The target is a Death-on-curing family protein from the Terrabacteria group.

Target sequence: MEFPTLSDVLSIHRLIVAETGGQSGLRDQGLLESALKAAENRHYYEEADVIACAATYAYHLCMAHAFIDGNKRVAAAVSETFLLINGWQLRMENVALVDMFLKIADGALLRDAIEEAFRHHAVAIGG

Starting nanobody, numbered sequentially along the chain: QVQLVESGGGLVQAGGSLRLSCAASRRGYIVVYIAWFRQAPGKEREFVAKIGFFFGGITYGDSVKGRFTISRDKGKNTVYLQMDSLKPEDTAVYYCAAGFLELGLTERDEDLYWGQGTQVTVSS

Predicted complex (target, then binder):
């Protein structure tokens, strides 16, 4: 299972801000590092699969508020990229995906519910 | 509009080499992953190699390990598949698949796109 580093996530954030606008900047590196470790630790200690780890990234990156702007977009981008790299395609309409991340940010959607949604919509690449 | 262009296929004798290329772009999206698959007549599509653009590194299918090398140009969305020590069983149509990520979250029907394929024929 392939995991993003801090540097990888910072690179994705820079591309998001360059493409869509918003203020660049990392408000709290410690919060970002903690969010990244949450998913990796679930795999290592709880034997979490790719889908569970993707949901953990989505939740913790979105809730961490580690960046000045683009936190929801980073959470979506990192979780989707993680799924693709690890053999899963997320077949989810963009309106539904945006609504999901809005609910995560509001505290209305928790990690287990995100995981259920990802399991419902994820398809193995090639099948 | 998605652009995904494969090139470099052809006819080669067993033991020879070919180099495939895949150039991928999509307005409003970035490429996060490129993979090669192949399909011989009457067979299922087979994974050949993949490369992640941000993380995920390089992975090869077991049948091509040690003979094929995937690489990319730094800062570009072009990926190469160097195929060495080719065998007749490598004869197939080779497809590039590109994983795209929409940065704006505005429209997304599909995040994986397939090229039209390039024929590789390895003669005995």
């Amino acid at each position: 299972m392939e995991f993003p580093t801090l540097s990888d996530v910072l690179s994705i954030h820079r591309l998001i801000v360059a493409e869509t606008g918003g203020q660049s900047g990392l408000r709290d590196q410690g919060l970002l590092e903690s969010a990244l470790k949450a998913a990796e630790n679930r795999h290592y200690y709880e034997e979490a699969d790719v889908i569970a780890c993707a949901a953990t990234y989505a939740y913790h990156l979105c809730m961490a508020h580690a960046f000045i702007d683009g936190n929801k977009r980073v959470a979506a981008a990192v979780s989707e990229t993680f799924l693709l790299i690890n053999g899963w395609q997320l077949r989810m309409e963009n309106v539904a995906l945006v609504d999901m991340f809005l609910k995560i940010a509001d505290g209305a959607l928790l990690r287990d519910a995100i995981e259920e949604a990802f399991r419902h919509h994820a398809v193995a690449i090639g099948g | 509009q998605v652009q995904l262009v494969e090139s470099g296929g052809g006819l080669v004798q067993a033991g020879g080499s070919l180099r495939l290329s895949c150039a991928a772009s999509r307005r409003g999206y970035i490429v996060v992953y490129i993979a090669w698959f192949r399909q011989a007549p009457g067979k299922e599509r087979e994974f050949v190699a993949k490369i992640g653009f941000f993380f995920g590194g390089i992975t090869y299918g077991d049948s091509v390990k040690g003979r094929f090398t995937i690489s990319r140009d730094k800062g570009k969305n072009t990926v190469y598949l160097q195929m060495d020590s080719l065998k007749p069983e490598d004869t197939a149509v080779y497809y590039c698949a590109a994983g795209f990520l929409e940065l704006g979250l505005t429209e997304r029907d599909e995040d994986l796109y397939w090229g039209q394929g390039t024929q590789v024929t390895v003669s005995s």

All structures and effects on binding described here are computed predictions, with no experimental measurement behind them.

The first mutant carries D111->Y in the binder's CDR3. The aspartate rests on target L84 and hydrogen-bonds to Q89, but lies close to the like charge of E80. Predicted affinity is about the same, so the starting design remains the parent, the best design so far. Tyrosine hydrogen-bonds to target E80 and the L90 backbone and lies against L84 and Q89. Binder R108 loses its own bond to that backbone, so gains and losses may cancel.

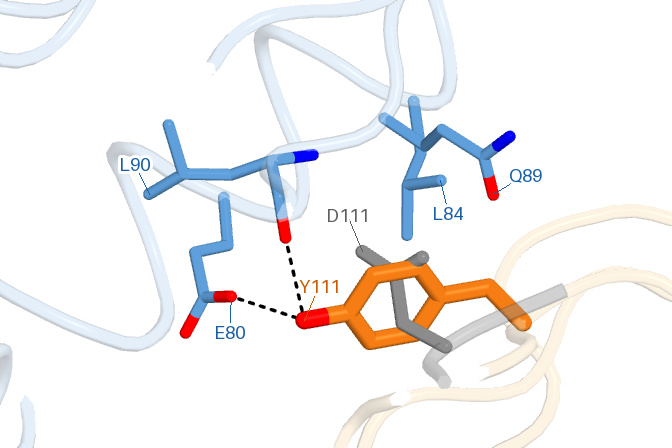
Binder swap D111->Y beside target E80, L84, Q89 and L90, with the old side chain gray, the new one orange and target residues blue. Dashes in these pictures mark polar contacts in a single prediction; only those that persist from model to model count as bonds in the text.

R108->Q replaces a CDR3 arginine that forms a salt bridge with target E80, hydrogen-bonds to the backbone of L90 and M92, and touches N94. Predicted binding hardly changes, and the parent is kept. Glutamine only grazes N94, but binder E102 and L103 gain backbone hydrogen bonds to target R73. These may compensate for the arginine, which proves more dispensable than its contacts suggest.

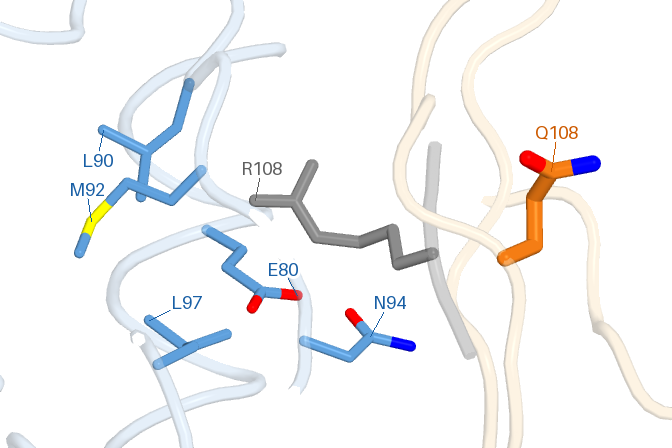
Binder swap R108->Q with target E80, L90, M92 and N94.

In the same loop, E102->F exchanges a glutamate that hydrogen-bonds to target N94. Predicted affinity falls sharply, and the swap is dropped. The mutant has no reliable modelled pose, so its contacts cannot be interpreted. One possibility is that a bulky ring with no hydrogen-bonding group suits this polar site poorly.

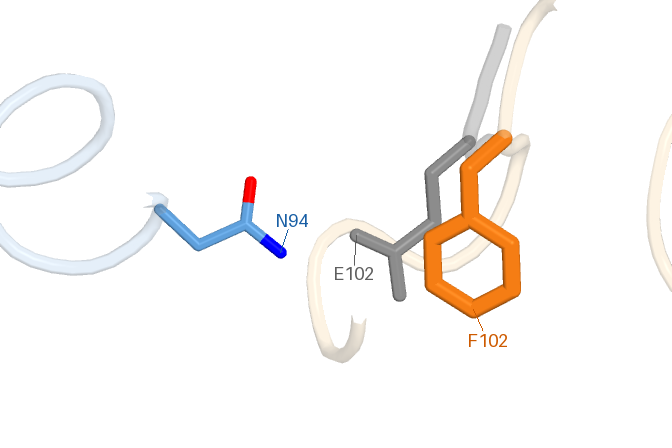
Binder swap E102->F near target N94.

D111->N returns to the aspartate that contacts target L84 and Q89 and sits near E80. The mutant is predicted to bind much better and becomes the parent. Asparagine hydrogen-bonds to E80, while binder E110 takes up a bond to Q89 and framework F37 reaches target G126. An amide can donate a hydrogen bond where a carboxylate would repel. Tyrosine also removes the charge and bonds to E80, however, so the benefit probably depends on keeping the side chain small as well.

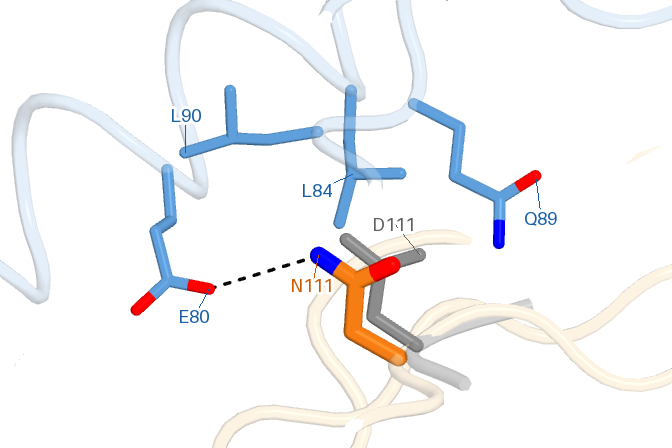
Binder swap D111->N with target E80, L84, Q89 and L90.

In CDR2, F54->S replaces a ring that lies against I12 and L15 on a target helix. This is predicted to impair binding, and the parent stands. Serine makes only glancing contact with target D8 and T81. Although binder G57 gains a backbone hydrogen bond to target E2, the short polar side chain probably leaves the hydrophobic face of the helix poorly covered.

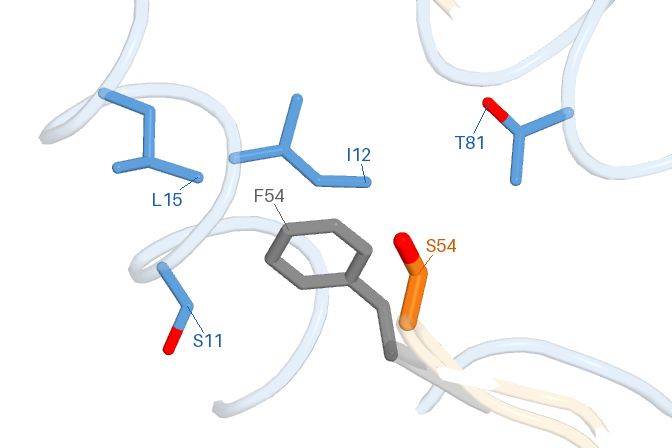
Binder swap F54->S with target S11, I12, L15 and T81.

E102->R reverses the charge of the CDR3 residue that hydrogen-bonds to target N94. Predicted affinity rises, and this mutant is the new parent. Arginine keeps the bond to N94 and adds a salt bridge with target E80. Unlike phenylalanine, it preserves the polar contact, and unlike glutamate, it complements the nearby negative charge, which plausibly accounts for the gain.

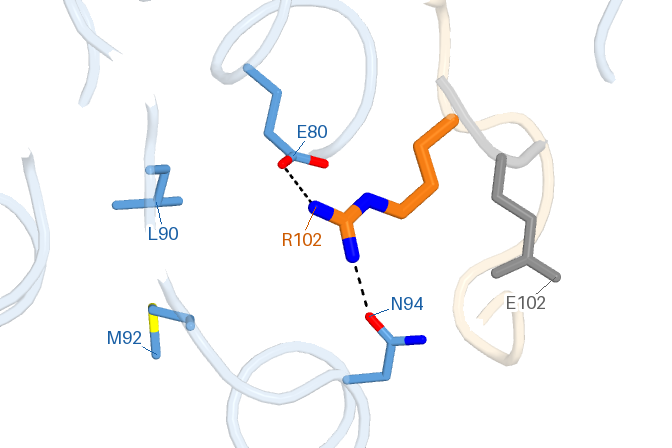
Binder swap E102->R with target E80, L90, M92 and N94.

L112->A shortens a CDR3 leucine that sits against target L84, Q89 and I125. The result is a large predicted loss, so leucine stays. Alanine reaches only I125, and the damage spreads: binder Y33 loses I125, and F37 loses both I125 and G126. The leucine seems to support a cluster of contacts with the target's C-terminal end, beyond those it makes itself.

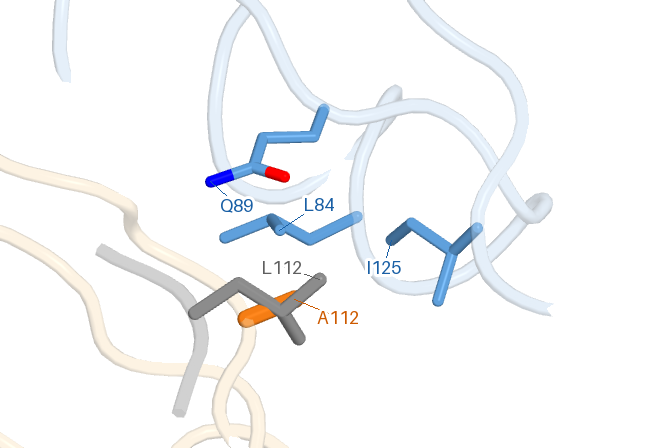
Binder swap L112->A with target L84, Q89 and I125.

F54->L changes the CDR2 phenylalanine, which in this parent touches target S11, I12 and L15. The swap is predicted to improve binding and is carried forward. Leucine touches only I12, but its neighbors adjust: binder F55 also reaches I12, K50 forms a salt bridge with target E2, and the G57 backbone hydrogen-bonds to E2. A somewhat smaller side chain may let the loop settle better while retaining the hydrophobic contact that serine lacks.

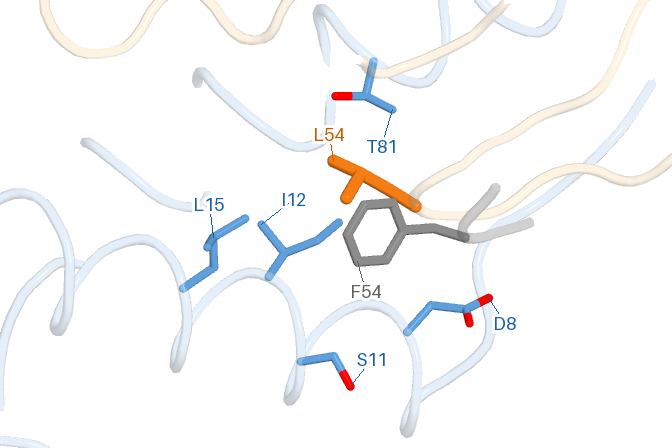
Binder swap F54->L with target D8, S11, I12, L15 and T81.

In CDR1, Y33->R replaces a tyrosine lying across target L84, I85 and I125. Predicted affinity stays roughly level, and the parent is unchanged. Arginine keeps contact with I85 and hydrogen-bonds to the G126 backbone, while binder F47 reaches target G127. Elsewhere, binder I30 loses target L15, F55 loses I12, and R102 loses its salt bridge with E80. The new contacts at the target's tail may offset these losses.

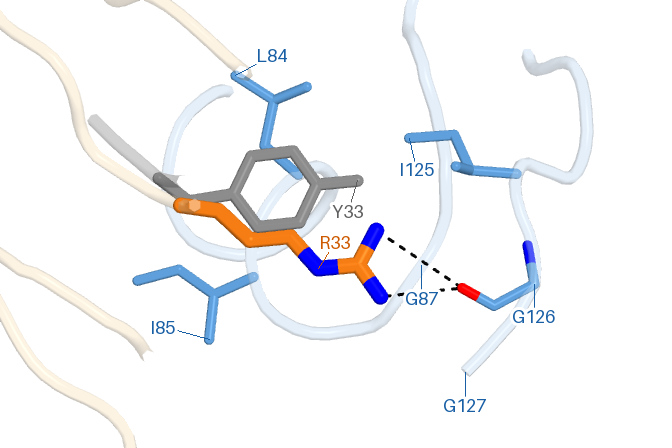
Binder swap Y33->R with target L84, I85, I125, G126 and G127.

L112->F puts a ring in place of the CDR3 leucine, which now contacts target Q89 and I125. This mutant is predicted to bind worse and is set aside. Phenylalanine keeps both contacts and adds L84, so the contacts alone do not explain the decline. Taken with the alanine result, it suggests a site suited to the size and shape of leucine.

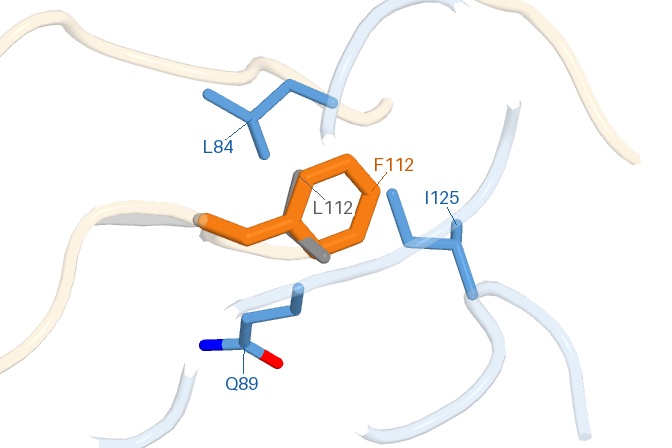
Binder swap L112->F with target L84, Q89 and I125.

V32->L lengthens a CDR1 side chain that rests on target T81. Predicted affinity is lower, and valine is retained. Leucine touches both T81 and L84, while binder L103 loses contact with target I16. The longer side chain may nudge the binder out of its preferred position, though the contact changes are too modest to establish this.

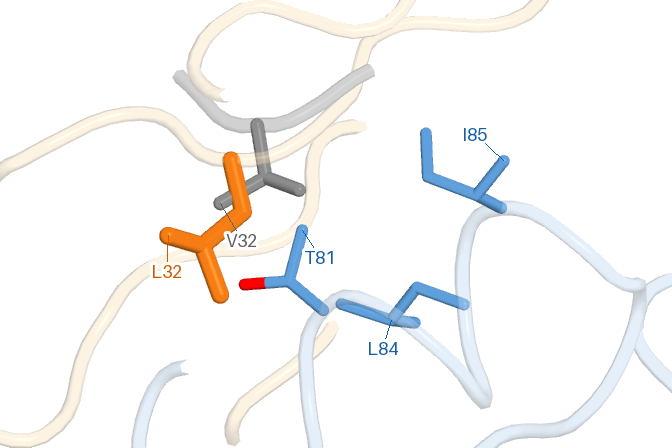
Binder swap V32->L with target T81, L84 and I85.

G99->Y adds a side chain in CDR3 where glycine only brushes target L84. The outcome is a predicted loss, and the parent keeps its glycine. Tyrosine lies against L84 and I125, but binder Y33 loses I125 and F37 loses I125 and G126, just as with L112->A. The ring probably competes for a surface that other binder residues already cover.

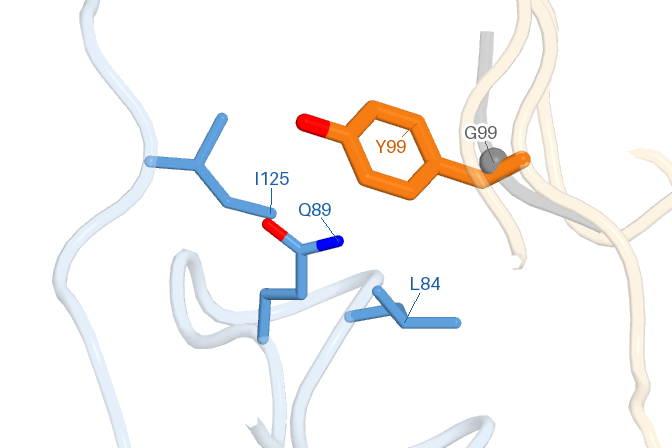
Binder swap G99->Y with target L84, Q89 and I125.

Further along CDR3, L101->F enlarges a leucine that sits on target A77. Predicted affinity drops steeply, and the swap is not kept. Phenylalanine touches A77 and T81, while the contacts from binder I30, F55 and R102 to target L15, I12 and E80, respectively, are disrupted. The same losses accompany Y33->R with little predicted cost, so they are unlikely to be the whole explanation. The ring may simply fit poorly against this helix.

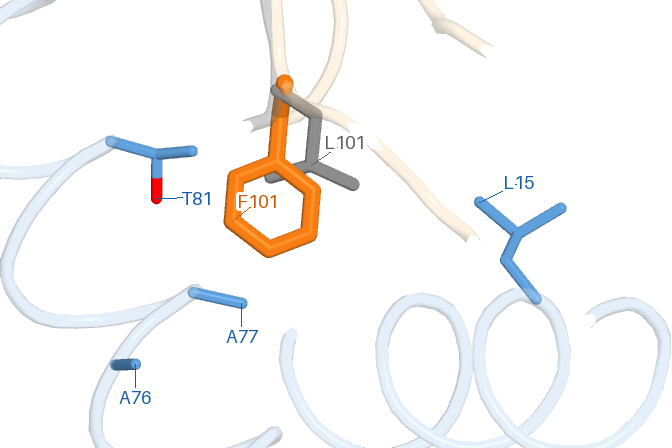
Binder swap L101->F with target L15, A76, A77 and T81.

L103->A trims the CDR3 leucine that contacts target I16 and E19. The mutant is predicted to bind about as well as the parent, which remains in place. Alanine merely skims E19 and T20, and the rest of the interface is undisturbed. The leucine's contacts apparently contribute little, which also makes the lost I16 contact a weak explanation for the V32->L result.

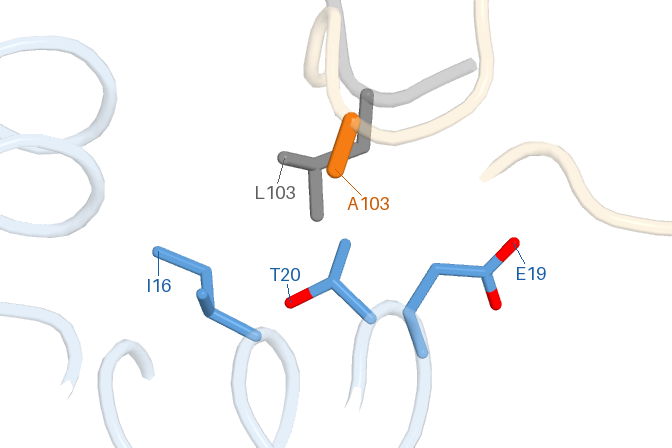
Binder swap L103->A with target I16, E19 and T20.

D109->R reverses the charge of a CDR3 aspartate that has no consistent contact with the target. Predicted affinity falls, so the aspartate stays. Arginine hardly reaches target N94. Binder E110 gains a salt bridge with target R91, but R102 loses the hydrogen bonds it makes in this parent to the backbone of target L90 and M92. The effect is probably indirect, perhaps through the shape of CDR3.

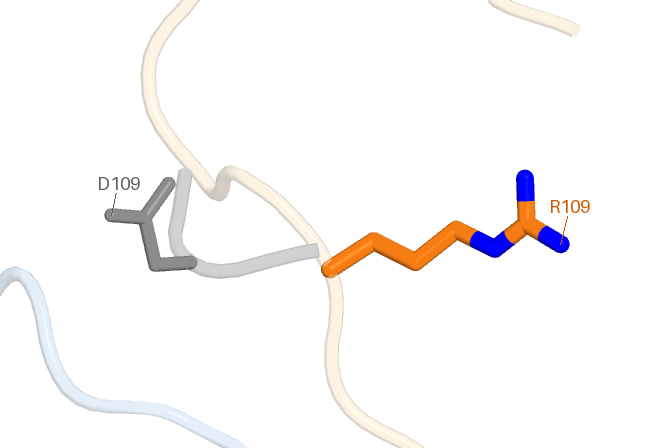
Binder swap D109->R, with the old binder laid onto the new pose and no target residue near enough to be drawn.

L54->S replaces the CDR2 leucine that rests on target I12. Predicted affinity is far lower, and the parent is retained. Serine again makes only faint contact with target D8 and T81. Binder F55 also loses I12, and R102 loses its bonds to the backbone of target L90 and M92. Serine is thus predicted to bind worse than either phenylalanine or leucine, which supports a need for a hydrophobic side chain here.

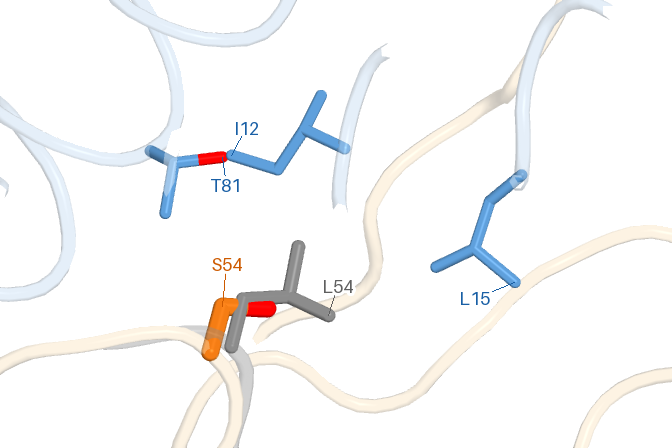
Binder swap L54->S with target I12, L15 and T81.

D109->Y places an aromatic residue at the CDR3 position where aspartate makes no lasting target contact. It is predicted to impair binding and is discarded. Tyrosine only grazes target N94, and binder L103 loses I16, neither of which explains the result. Since both a charged and an aromatic replacement fare worse, the aspartate may help to organize the binder's own loop.

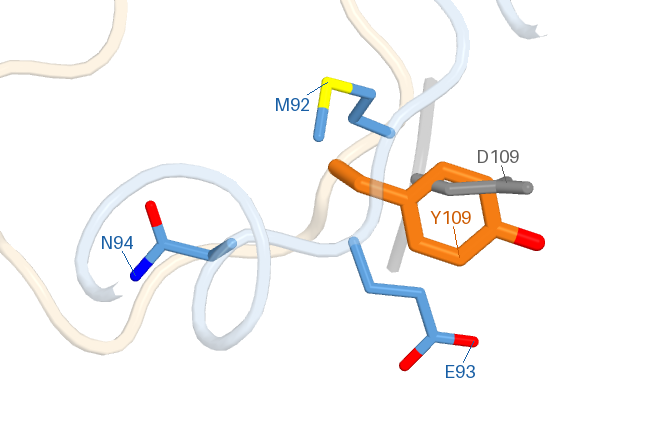
Binder swap D109->Y with target M92, E93 and N94.

T59->K lengthens a CDR2 residue that lightly touches target E2. There is no clear change in predicted affinity, and threonine stays. Lysine does not pair with E2, but lies against target G127 and hydrogen-bonds to its backbone. Binder Y33 and W114 lose target I125, and G57 loses its bond to E2, so the swap appears to trade one set of contacts for another.

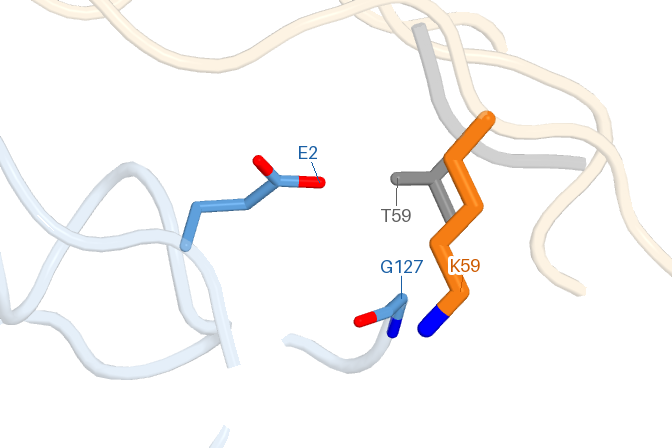
Binder swap T59->K with target E2 and G127.

The best design carries F54->L + E102->R + D111->N. It is predicted to bind much better than the starting nanobody, and its interface is modelled with confidence.

Final sequence: QVQLVESGGGLVQAGGSLRLSCAASRRGYIVVYIAWFRQAPGKEREFVAKIGFLFGGITYGDSVKGRFTISRDKGKNTVYLQMDSLKPEDTAVYYCAAGFLRLGLTERDENLYWGQGTQVTVSS

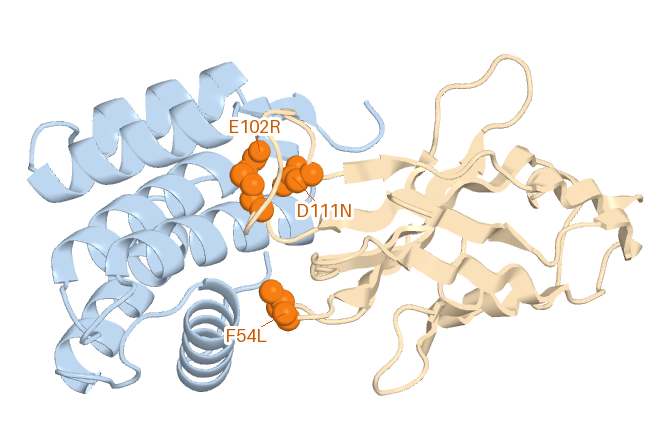
The whole final complex, with the target pale blue, the binder pale orange and the side chains that differ from the start as orange spheres.

Against this target, the predictions favor hydrogen-bond donors and positive charge around the acidic E80. At binder position 102 that means arginine, which pairs with E80 and reaches the backbone of target L90 and M92. At position 111 it means a small neutral amide. Acidic side chains at these two positions are disfavored, as is phenylalanine at 102.

On the hydrophobic surfaces, the predictions favor side chains of moderate size. Leucine at binder position 54 covers target I12, leucine at 101 sits on A77, and leucine at 112 joins Y33, F37 and W114 around target I125. Binder F55 spreads over target F3, P4, D8, I12, T81 and F82, and K50 pairs with E2, although neither residue is tested by a swap.

The changes to avoid are shrinking binder position 54 to serine or 112 to alanine, and adding bulk at 32, 99, 101 or 112, where extra contacts come with lower predicted affinity. Binder D109 is best left in place even though it makes no regular contact with the target. Positions 33, 59, 103 and 108 each tolerate the one swap tried, with no clear predicted gain.